# Interface substitutions in a nanobody against a Halanaerobium nuclease superfamily protein

The target is a PD-(D/E)XK nuclease superfamily protein from Halanaerobium.

Target sequence, possibly a single domain: MTEAEMVKICYDKFKVNNNYKNIIREVPFLSRSIDMVLVTHKNEIVSIEFKLKNWKQAIKQALDHKNGADRAYICMPEPPTGFNKLFIEELKERGIGLIEFNPADDAINFIIEAEKNDNRWFPNINSLKDIVNRIANKKIFAI

Starting nanobody, numbered sequentially along the chain: EVQLVESGGGLVQAGGSLRLSCVASGITHSLDFMAWYRQPPGNERDWVATIYGDSTIYADSVKGRFTVSRDNAKNTLYLQMNSLEPEDTATYYCWDLIESIWGQGTLVTVSS

All structures and changes in binding are predictions, not measurements.

## 1. Y52L and I98A

The Y52L/I98A variant shows poorer predicted binding than the starting design, which remains the template. There, Tyr52 in CDR2 hydrogen-bonds to target Asn126 and lies against Ile131 and Arg134, while Ile98 in CDR3 rests on target Lys138 and Lys139. Alanine would cover less of the lysines' aliphatic stems, but the variant has no reliable pose, and neither substitution is isolated.

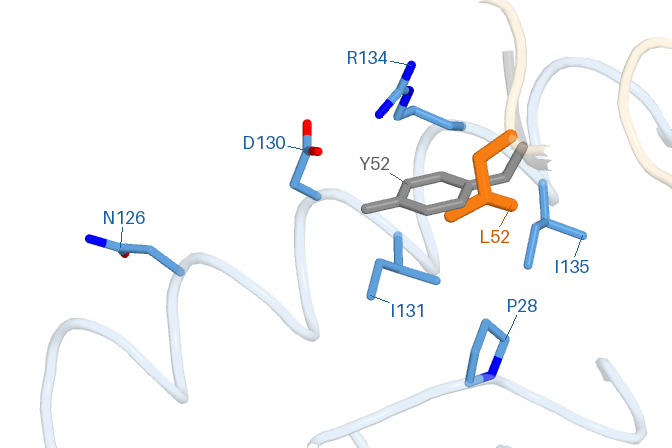
Y52L near target Asn126, Ile131 and Arg134, with the old side chain gray, the new one orange and target residues blue. In every panel, a dashed line is a polar contact in that particular model; some don't hold up in repeat predictions, and the text doesn't count them.

## 2. F33Q

With F33Q, the binder's modelled hold on the target is far looser. Phe33 in CDR1 sits against Arg134, Ile135 and Lys138 on a helical part of the target. The variant cannot be placed with confidence, but a polar amide is probably a poor match for the isoleucine and the hydrocarbon stems around it.

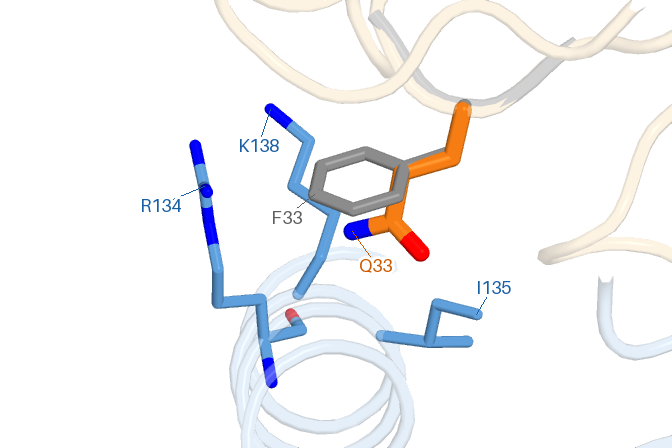
F33Q overlaid on the template's pose, beside target Arg134, Ile135 and Lys138.

## 3. D32E, Y52F, I57V and Y58R

Together, D32E, Y52F, I57V and Y58R seem to hurt predicted binding. In CDR2, Y52F removes the hydroxyl available to target Asn126, and I57V shortens a side chain that meets target Pro28. Binder Asp32 and Tyr58 only graze target Lys138 and Ser31, respectively. The new contacts are uncertain, so the cause is unresolved.

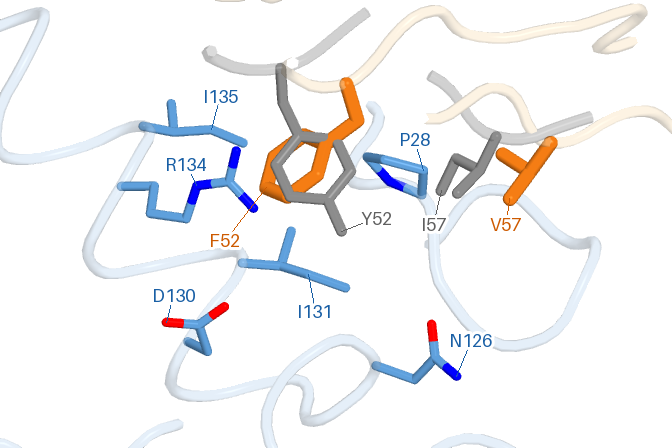
Y52F and I57V near target Pro28, Asn126, Ile131 and Arg134.

## 4. Y52V

After Y52V, the binder is expected to bind tighter, and this variant becomes the template. Valine gives up the hydrogen bond to target Asn126 but keeps the packing against Ile131 and Arg134 and the backbone hydrogen bond to Arg134. Binder Ile57 shifts from target Pro28 to Ile131, and binder Ile98 loses its backbone bond to target Lys139.

A compact, β-branched residue may seat CDR2 better against the helix. Leucine and phenylalanine appear here only alongside other substitutions, so they offer no clean comparison.

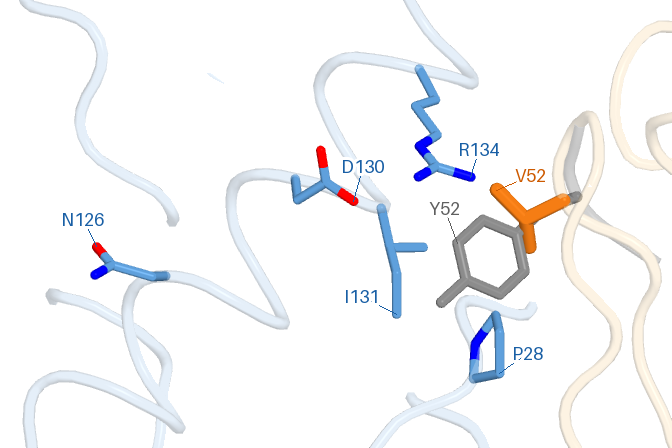
Y52V beside target Asn126, Ile131 and Arg134.

## 5. F33L

Under F33L, computed affinity goes down. Leucine keeps target Ile135 and Lys138 but trades Arg134 for Lys139. Binder Val52 moves from target Ile131 to Ile135 and loses its backbone bond to Arg134, while binder Ile98 exchanges target Lys138 for Ala142. Hydrophobicity alone appears insufficient here, and the phenyl ring's shape may help keep the neighbouring loops in register.

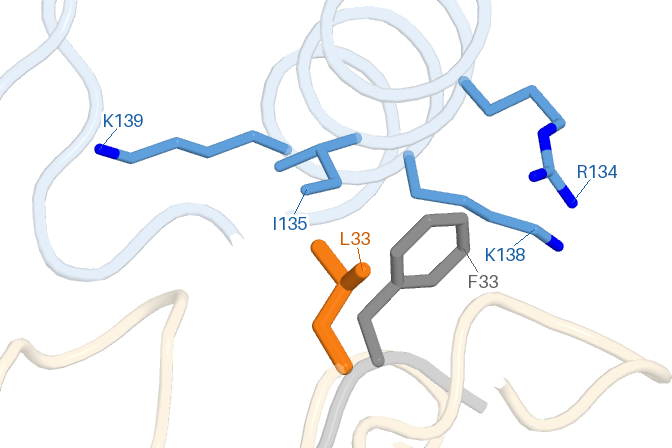
F33L with target Arg134, Ile135, Lys138 and Lys139.

## 6. D32N, T50S, W95Y and I98L

Where D32N, T50S, W95Y and I98L are made, predicted affinity falls steeply. D32N removes the charge behind the template's salt bridge to target Lys138. The others shrink or reshape packing residues: binder Thr50 on target Pro28, binder Trp95 on target Arg25 and Glu26, and binder Ile98 on target Lys138 and Lys139. Although each is chemically conservative, the combination yields no dependable pose.

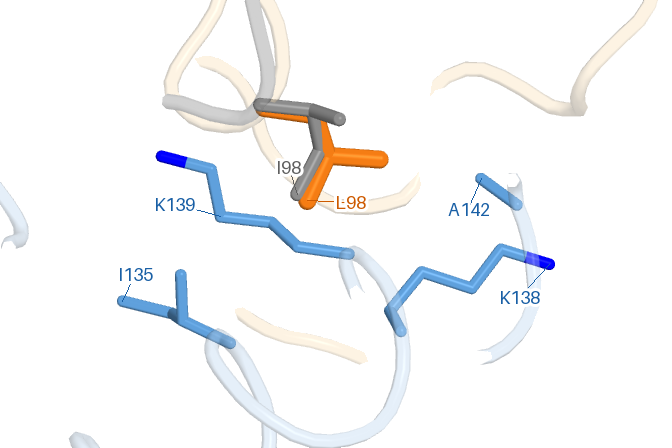
I98L near target Lys138, Lys139 and Ala142.

## 7. S30E, S55E, I57W and W95R

The variant with S30E, S55E, I57W and W95R shows far poorer modelled binding. In the template, Ser30 brushes target Lys138, Ser55 hydrogen-bonds to target Arg134, and Ile57 meets target Ile131. W95R replaces a broad CDR3 ring with a positive charge near target Arg25. Repulsion there and crowding by binder Trp57 are both plausible, but the variant's placement is too uncertain to confirm either.

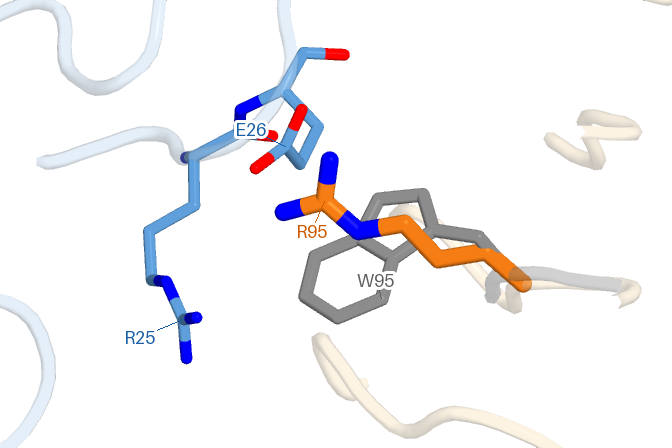
W95R superimposed on the template's pose, with target Arg25 and Glu26.

## 8. F33W

F33W loosens the binder's predicted hold. Tryptophan reaches the same target residues as phenylalanine: Arg134, Ile135 and Lys138. Elsewhere, the binder loses the Asp32 salt bridge to target Lys138, the Tyr37 hydrogen bond to target Glu26, and the Val52 contact with target Ile131. The larger ring apparently fits at some cost to other contacts.

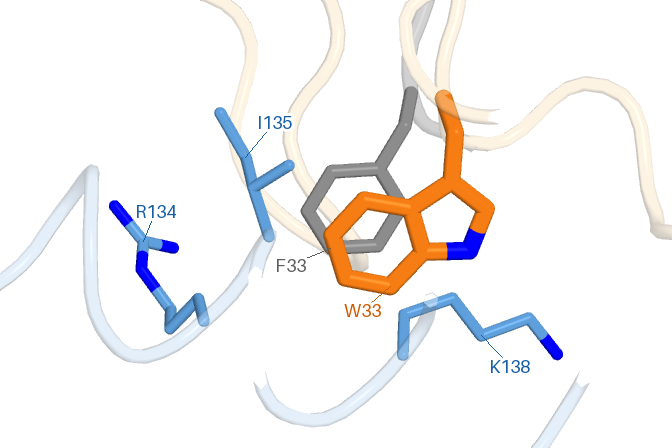
F33W against target Arg134, Ile135 and Lys138.

## 9. S30Y and S100Q

S30Y with S100Q seems to hurt computed binding severely. Binder residue 30 remains at the fringe of target Lys138. In CDR3, Ser100 only skims target Tyr11, Arg25 and Lys139, whereas glutamine lies against Tyr11, Ile24 and Arg25 and hydrogen-bonds to Arg25.

However, binder Ser55 and Asp60 lose hydrogen bonds to target Arg134 and Ser31, respectively, and binder Ile57 leaves target Ile131. Framework Glu44 also approaches the like-charged target Glu3. These distant costs may outweigh the local gains.

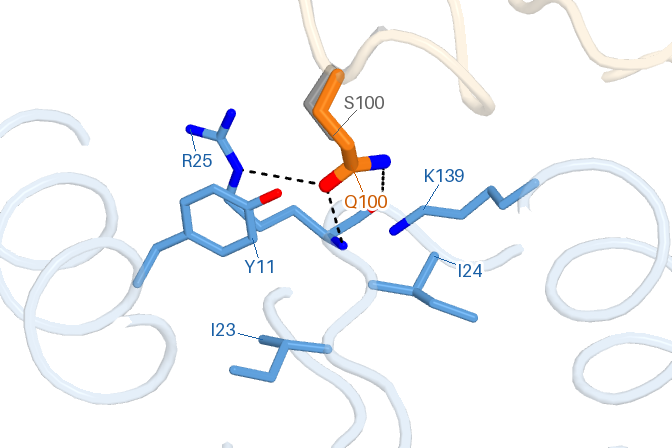
S100Q among target Tyr11, Ile24, Arg25 and Lys139.

## 10. I57T and S100L

After I57T and S100L, the binder is expected to bind much more loosely. Threonine offers less nonpolar surface to target Ile131, and leucine brings a purely hydrophobic group near target Tyr11, Arg25 and Lys139. Either could be unfavorable, but no trustworthy pose is available to distinguish them.

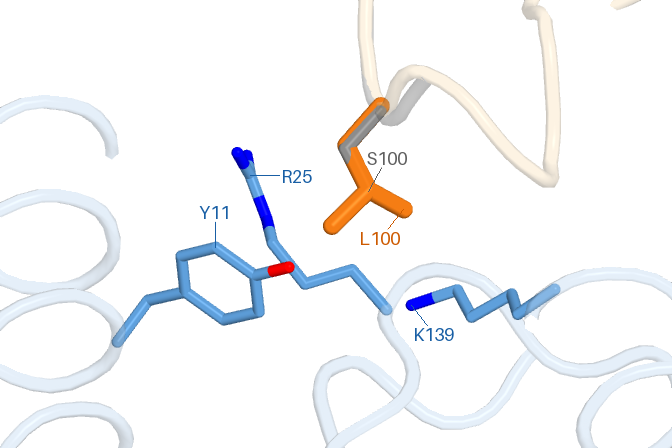
S100L laid onto the template's pose, near target Tyr11, Arg25 and Lys139.

## 11. F33W, S55R, L97Y and S100E

Under F33W, S55R, L97Y and S100E, predicted affinity goes up, and all four enter the template. Binder Arg55 replaces a hydrogen bond to target Arg134 with a salt bridge to Asp130. Binder Glu100 pairs with target Lys139 and both touches and hydrogen-bonds to Tyr11. Tyr97 in CDR3 keeps target Ile135 and adds Pro28, and binder Val52 also reaches Ile135.

Binder Trp33 retains the contacts of phenylalanine, while Asp32 loses its salt bridge and Tyr37 its hydrogen bonds. Since F33W alone is unfavorable, the gain probably comes from among the other three substitutions, perhaps through the new charge pairs.

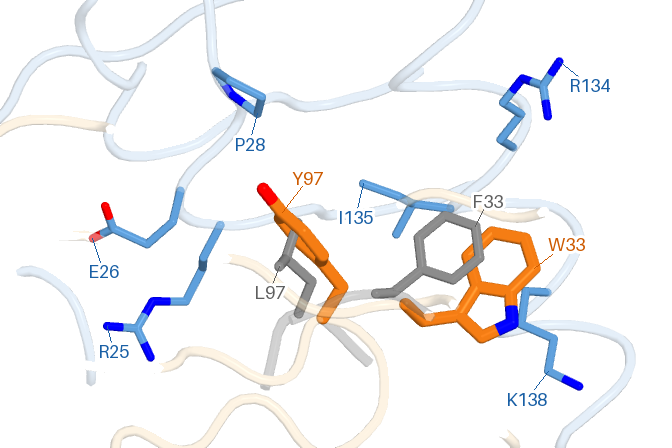
L97Y and F33W with target Pro28, Arg134, Ile135 and Lys138.

## 12. W33Y and Y97R

Where W33Y and Y97R are made, modelled affinity drops sharply. Both of the template's rings contact target Ile135. Arginine would put a positive charge beside this nonpolar residue, on a surface already bearing target Arg134 and Lys138. That mismatch is tentative, because the variant's pose is unresolved and W33Y may contribute.

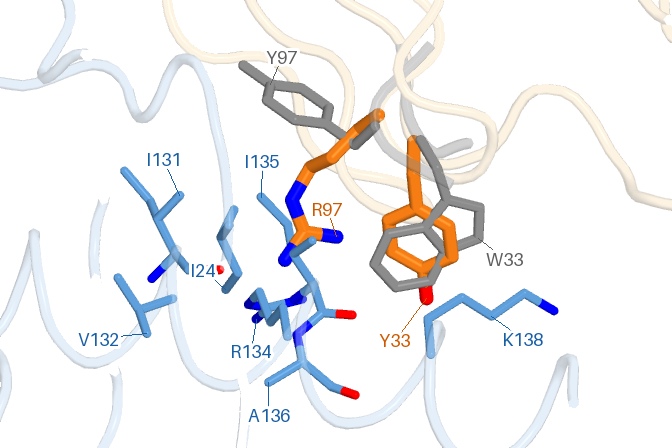
Y97R and W33Y overlaid on the template's pose, near target Arg134, Ile135 and Lys138.

## 13. I57L and A59H

The I57L/A59H variant shows better predicted binding and becomes the template. In CDR2, Leu57 keeps target Ile131 but releases Pro28. Binder Ala59 has no stable partner, whereas histidine rests against target Ser31 and hydrogen-bonds to its backbone. This added grip on a target loop may help, although the two substitutions are not separated.

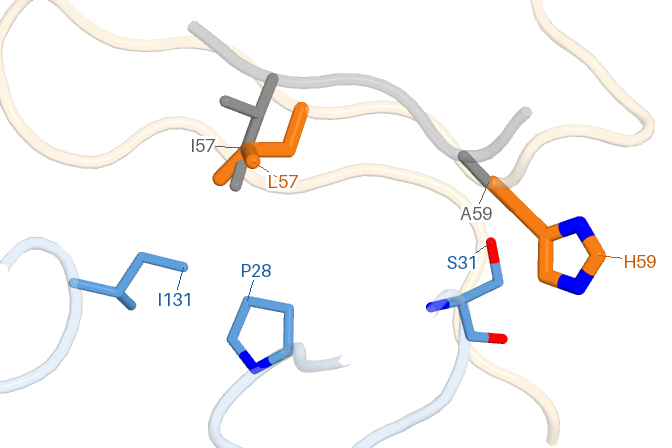
I57L and A59H beside target Pro28, Ser31 and Ile131.

## 14. W33F, L57D, H59A and E100Q

With W33F, L57D, H59A and E100Q, the computed hold is far looser. Binder Phe33 adds contact with target Ile135, but Asp57 scarcely reaches target Ile131, and Ala59 cannot keep the bond to target Ser31. Binder Gln100 lies against target Tyr11 and Arg25, without the Tyr11 hydrogen bond or Lys139 salt bridge. Placing a charge at a hydrophobic contact and removing one from an ion pair are both plausible penalties.

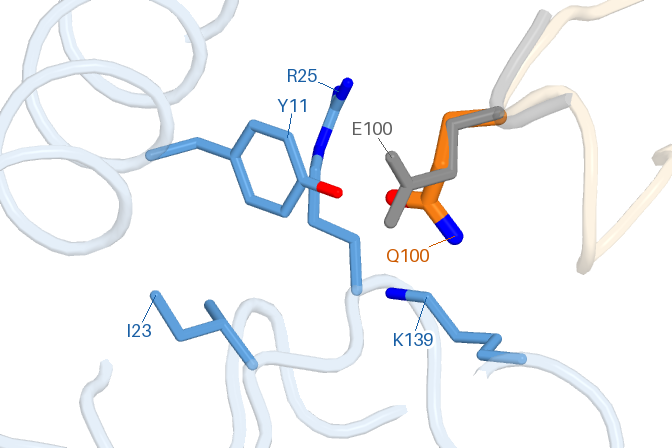
E100Q near target Tyr11, Arg25 and Lys139.

## 15. D54N and I98V

D54N with I98V seems to hurt modelled binding. In CDR2, the Asp54 salt bridge to target Arg134 becomes a hydrogen bond. The binder's shorter Val98 only grazes target Lys138, Lys139 and Ala142, where isoleucine sits firmly on the lysines. New packing by binder Tyr37, Trp47 and Leu57 apparently does not compensate.

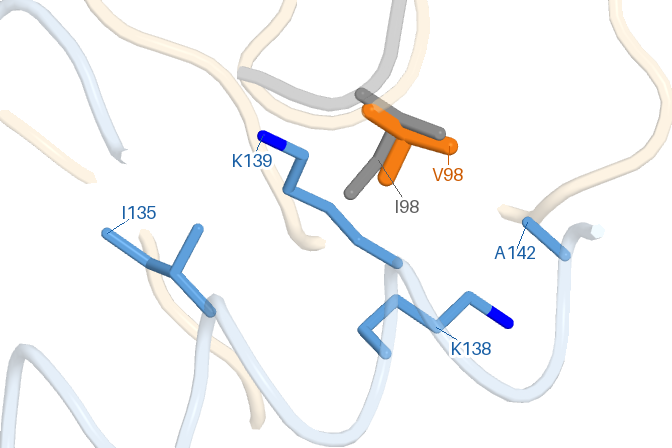
I98V beside target Lys138, Lys139 and Ala142.

## 16. H29W, W33D, T50F and Y97I

After H29W, W33D, T50F and Y97I, binding is predicted to be much weaker. W33D removes the ring lying on target Arg134 and Lys138, and Y97I removes a hydrogen-bond donor to the backbone of target Glu26. H29W and T50F add bulk near target Lys138 and Pro28, respectively. No clear pose emerges, but the result is consistent with the cost of a polar residue at binder position 33 in trial 2.

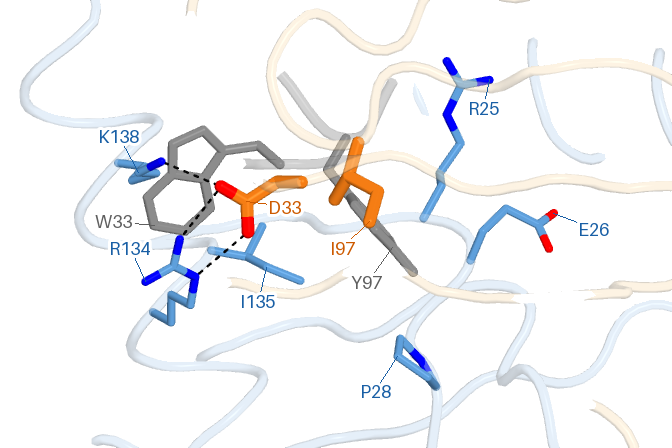
Y97I and W33D with target Glu26, Arg134, Ile135 and Lys138.

## 17. W33F and H59A

Under W33F and H59A, computed affinity holds roughly steady, and the template is retained. Binder Ala59 loses the bond to target Ser31, while binder Phe33 gains target Ile135. Binder Tyr37, Arg55 and Leu57 add contacts with target Glu26, Ser127 and Pro28, respectively. The two reversions may offset each other, or each may matter little. Both also occur in trial 14, which points to L57D, E100Q or their combination as the source of that large loss.

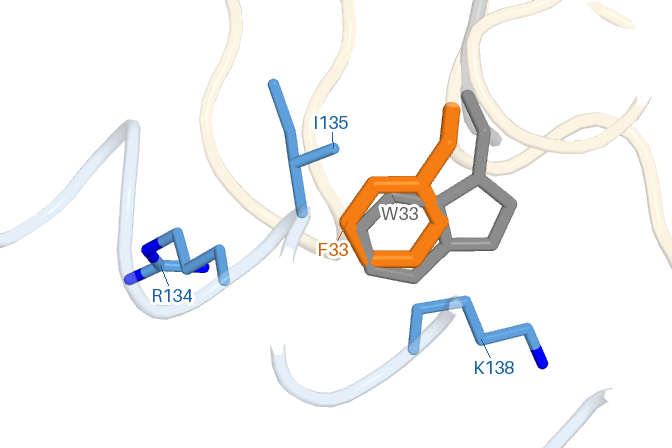
W33F against target Arg134, Ile135 and Lys138.

## Final design and predicted preferences

The best design is that of trial 13, carrying F33W, Y52V, S55R, I57L, A59H, L97Y and S100E. Its predicted binding is far better than that of the starting design, and its interface is modelled with moderate confidence.

Final sequence: EVQLVESGGGLVQAGGSLRLSCVASGITHSLDWMAWYRQPPGNERDWVATIVGDRTLYHDSVKGRFTVSRDNAKNTLYLQMNSLEPEDTATYYCWDYIEEIWGQGTLVTVSS

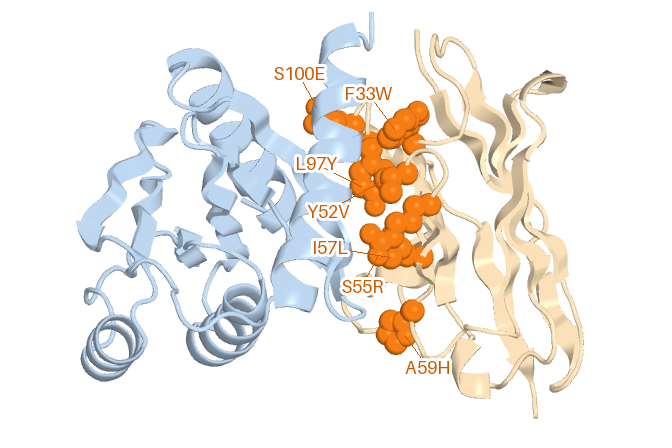
The final complex, with the target pale blue, the binder pale orange and side chains that differ from the start as orange spheres.

Against the target's helical surface at Ile131, Arg134, Ile135 and Lys138, the predictions favor nonpolar binder side chains of particular shapes. These are an aromatic ring at 33 (phenylalanine is preferred when tested alone), valine at 52, leucine or isoleucine at 57, and isoleucine at 98. They also favor complementary charges: binder Asp54, Arg55 and Glu100 opposite target Arg134, Asp130 and Lys139, respectively. Binder Tyr37, Trp47, Thr50, His59, Trp95, Tyr97 and Trp102 cover the target segment from Arg25 to Ser33, mostly with rings.

Only positions 33 and 52 are tested singly, so the other preferences are less certain. The predictions argue against nonaromatic residues at 33, polar residues at 57, arginine at 95 or 97, shorter side chains at 98, and neutralizing the acids at 54 and 100.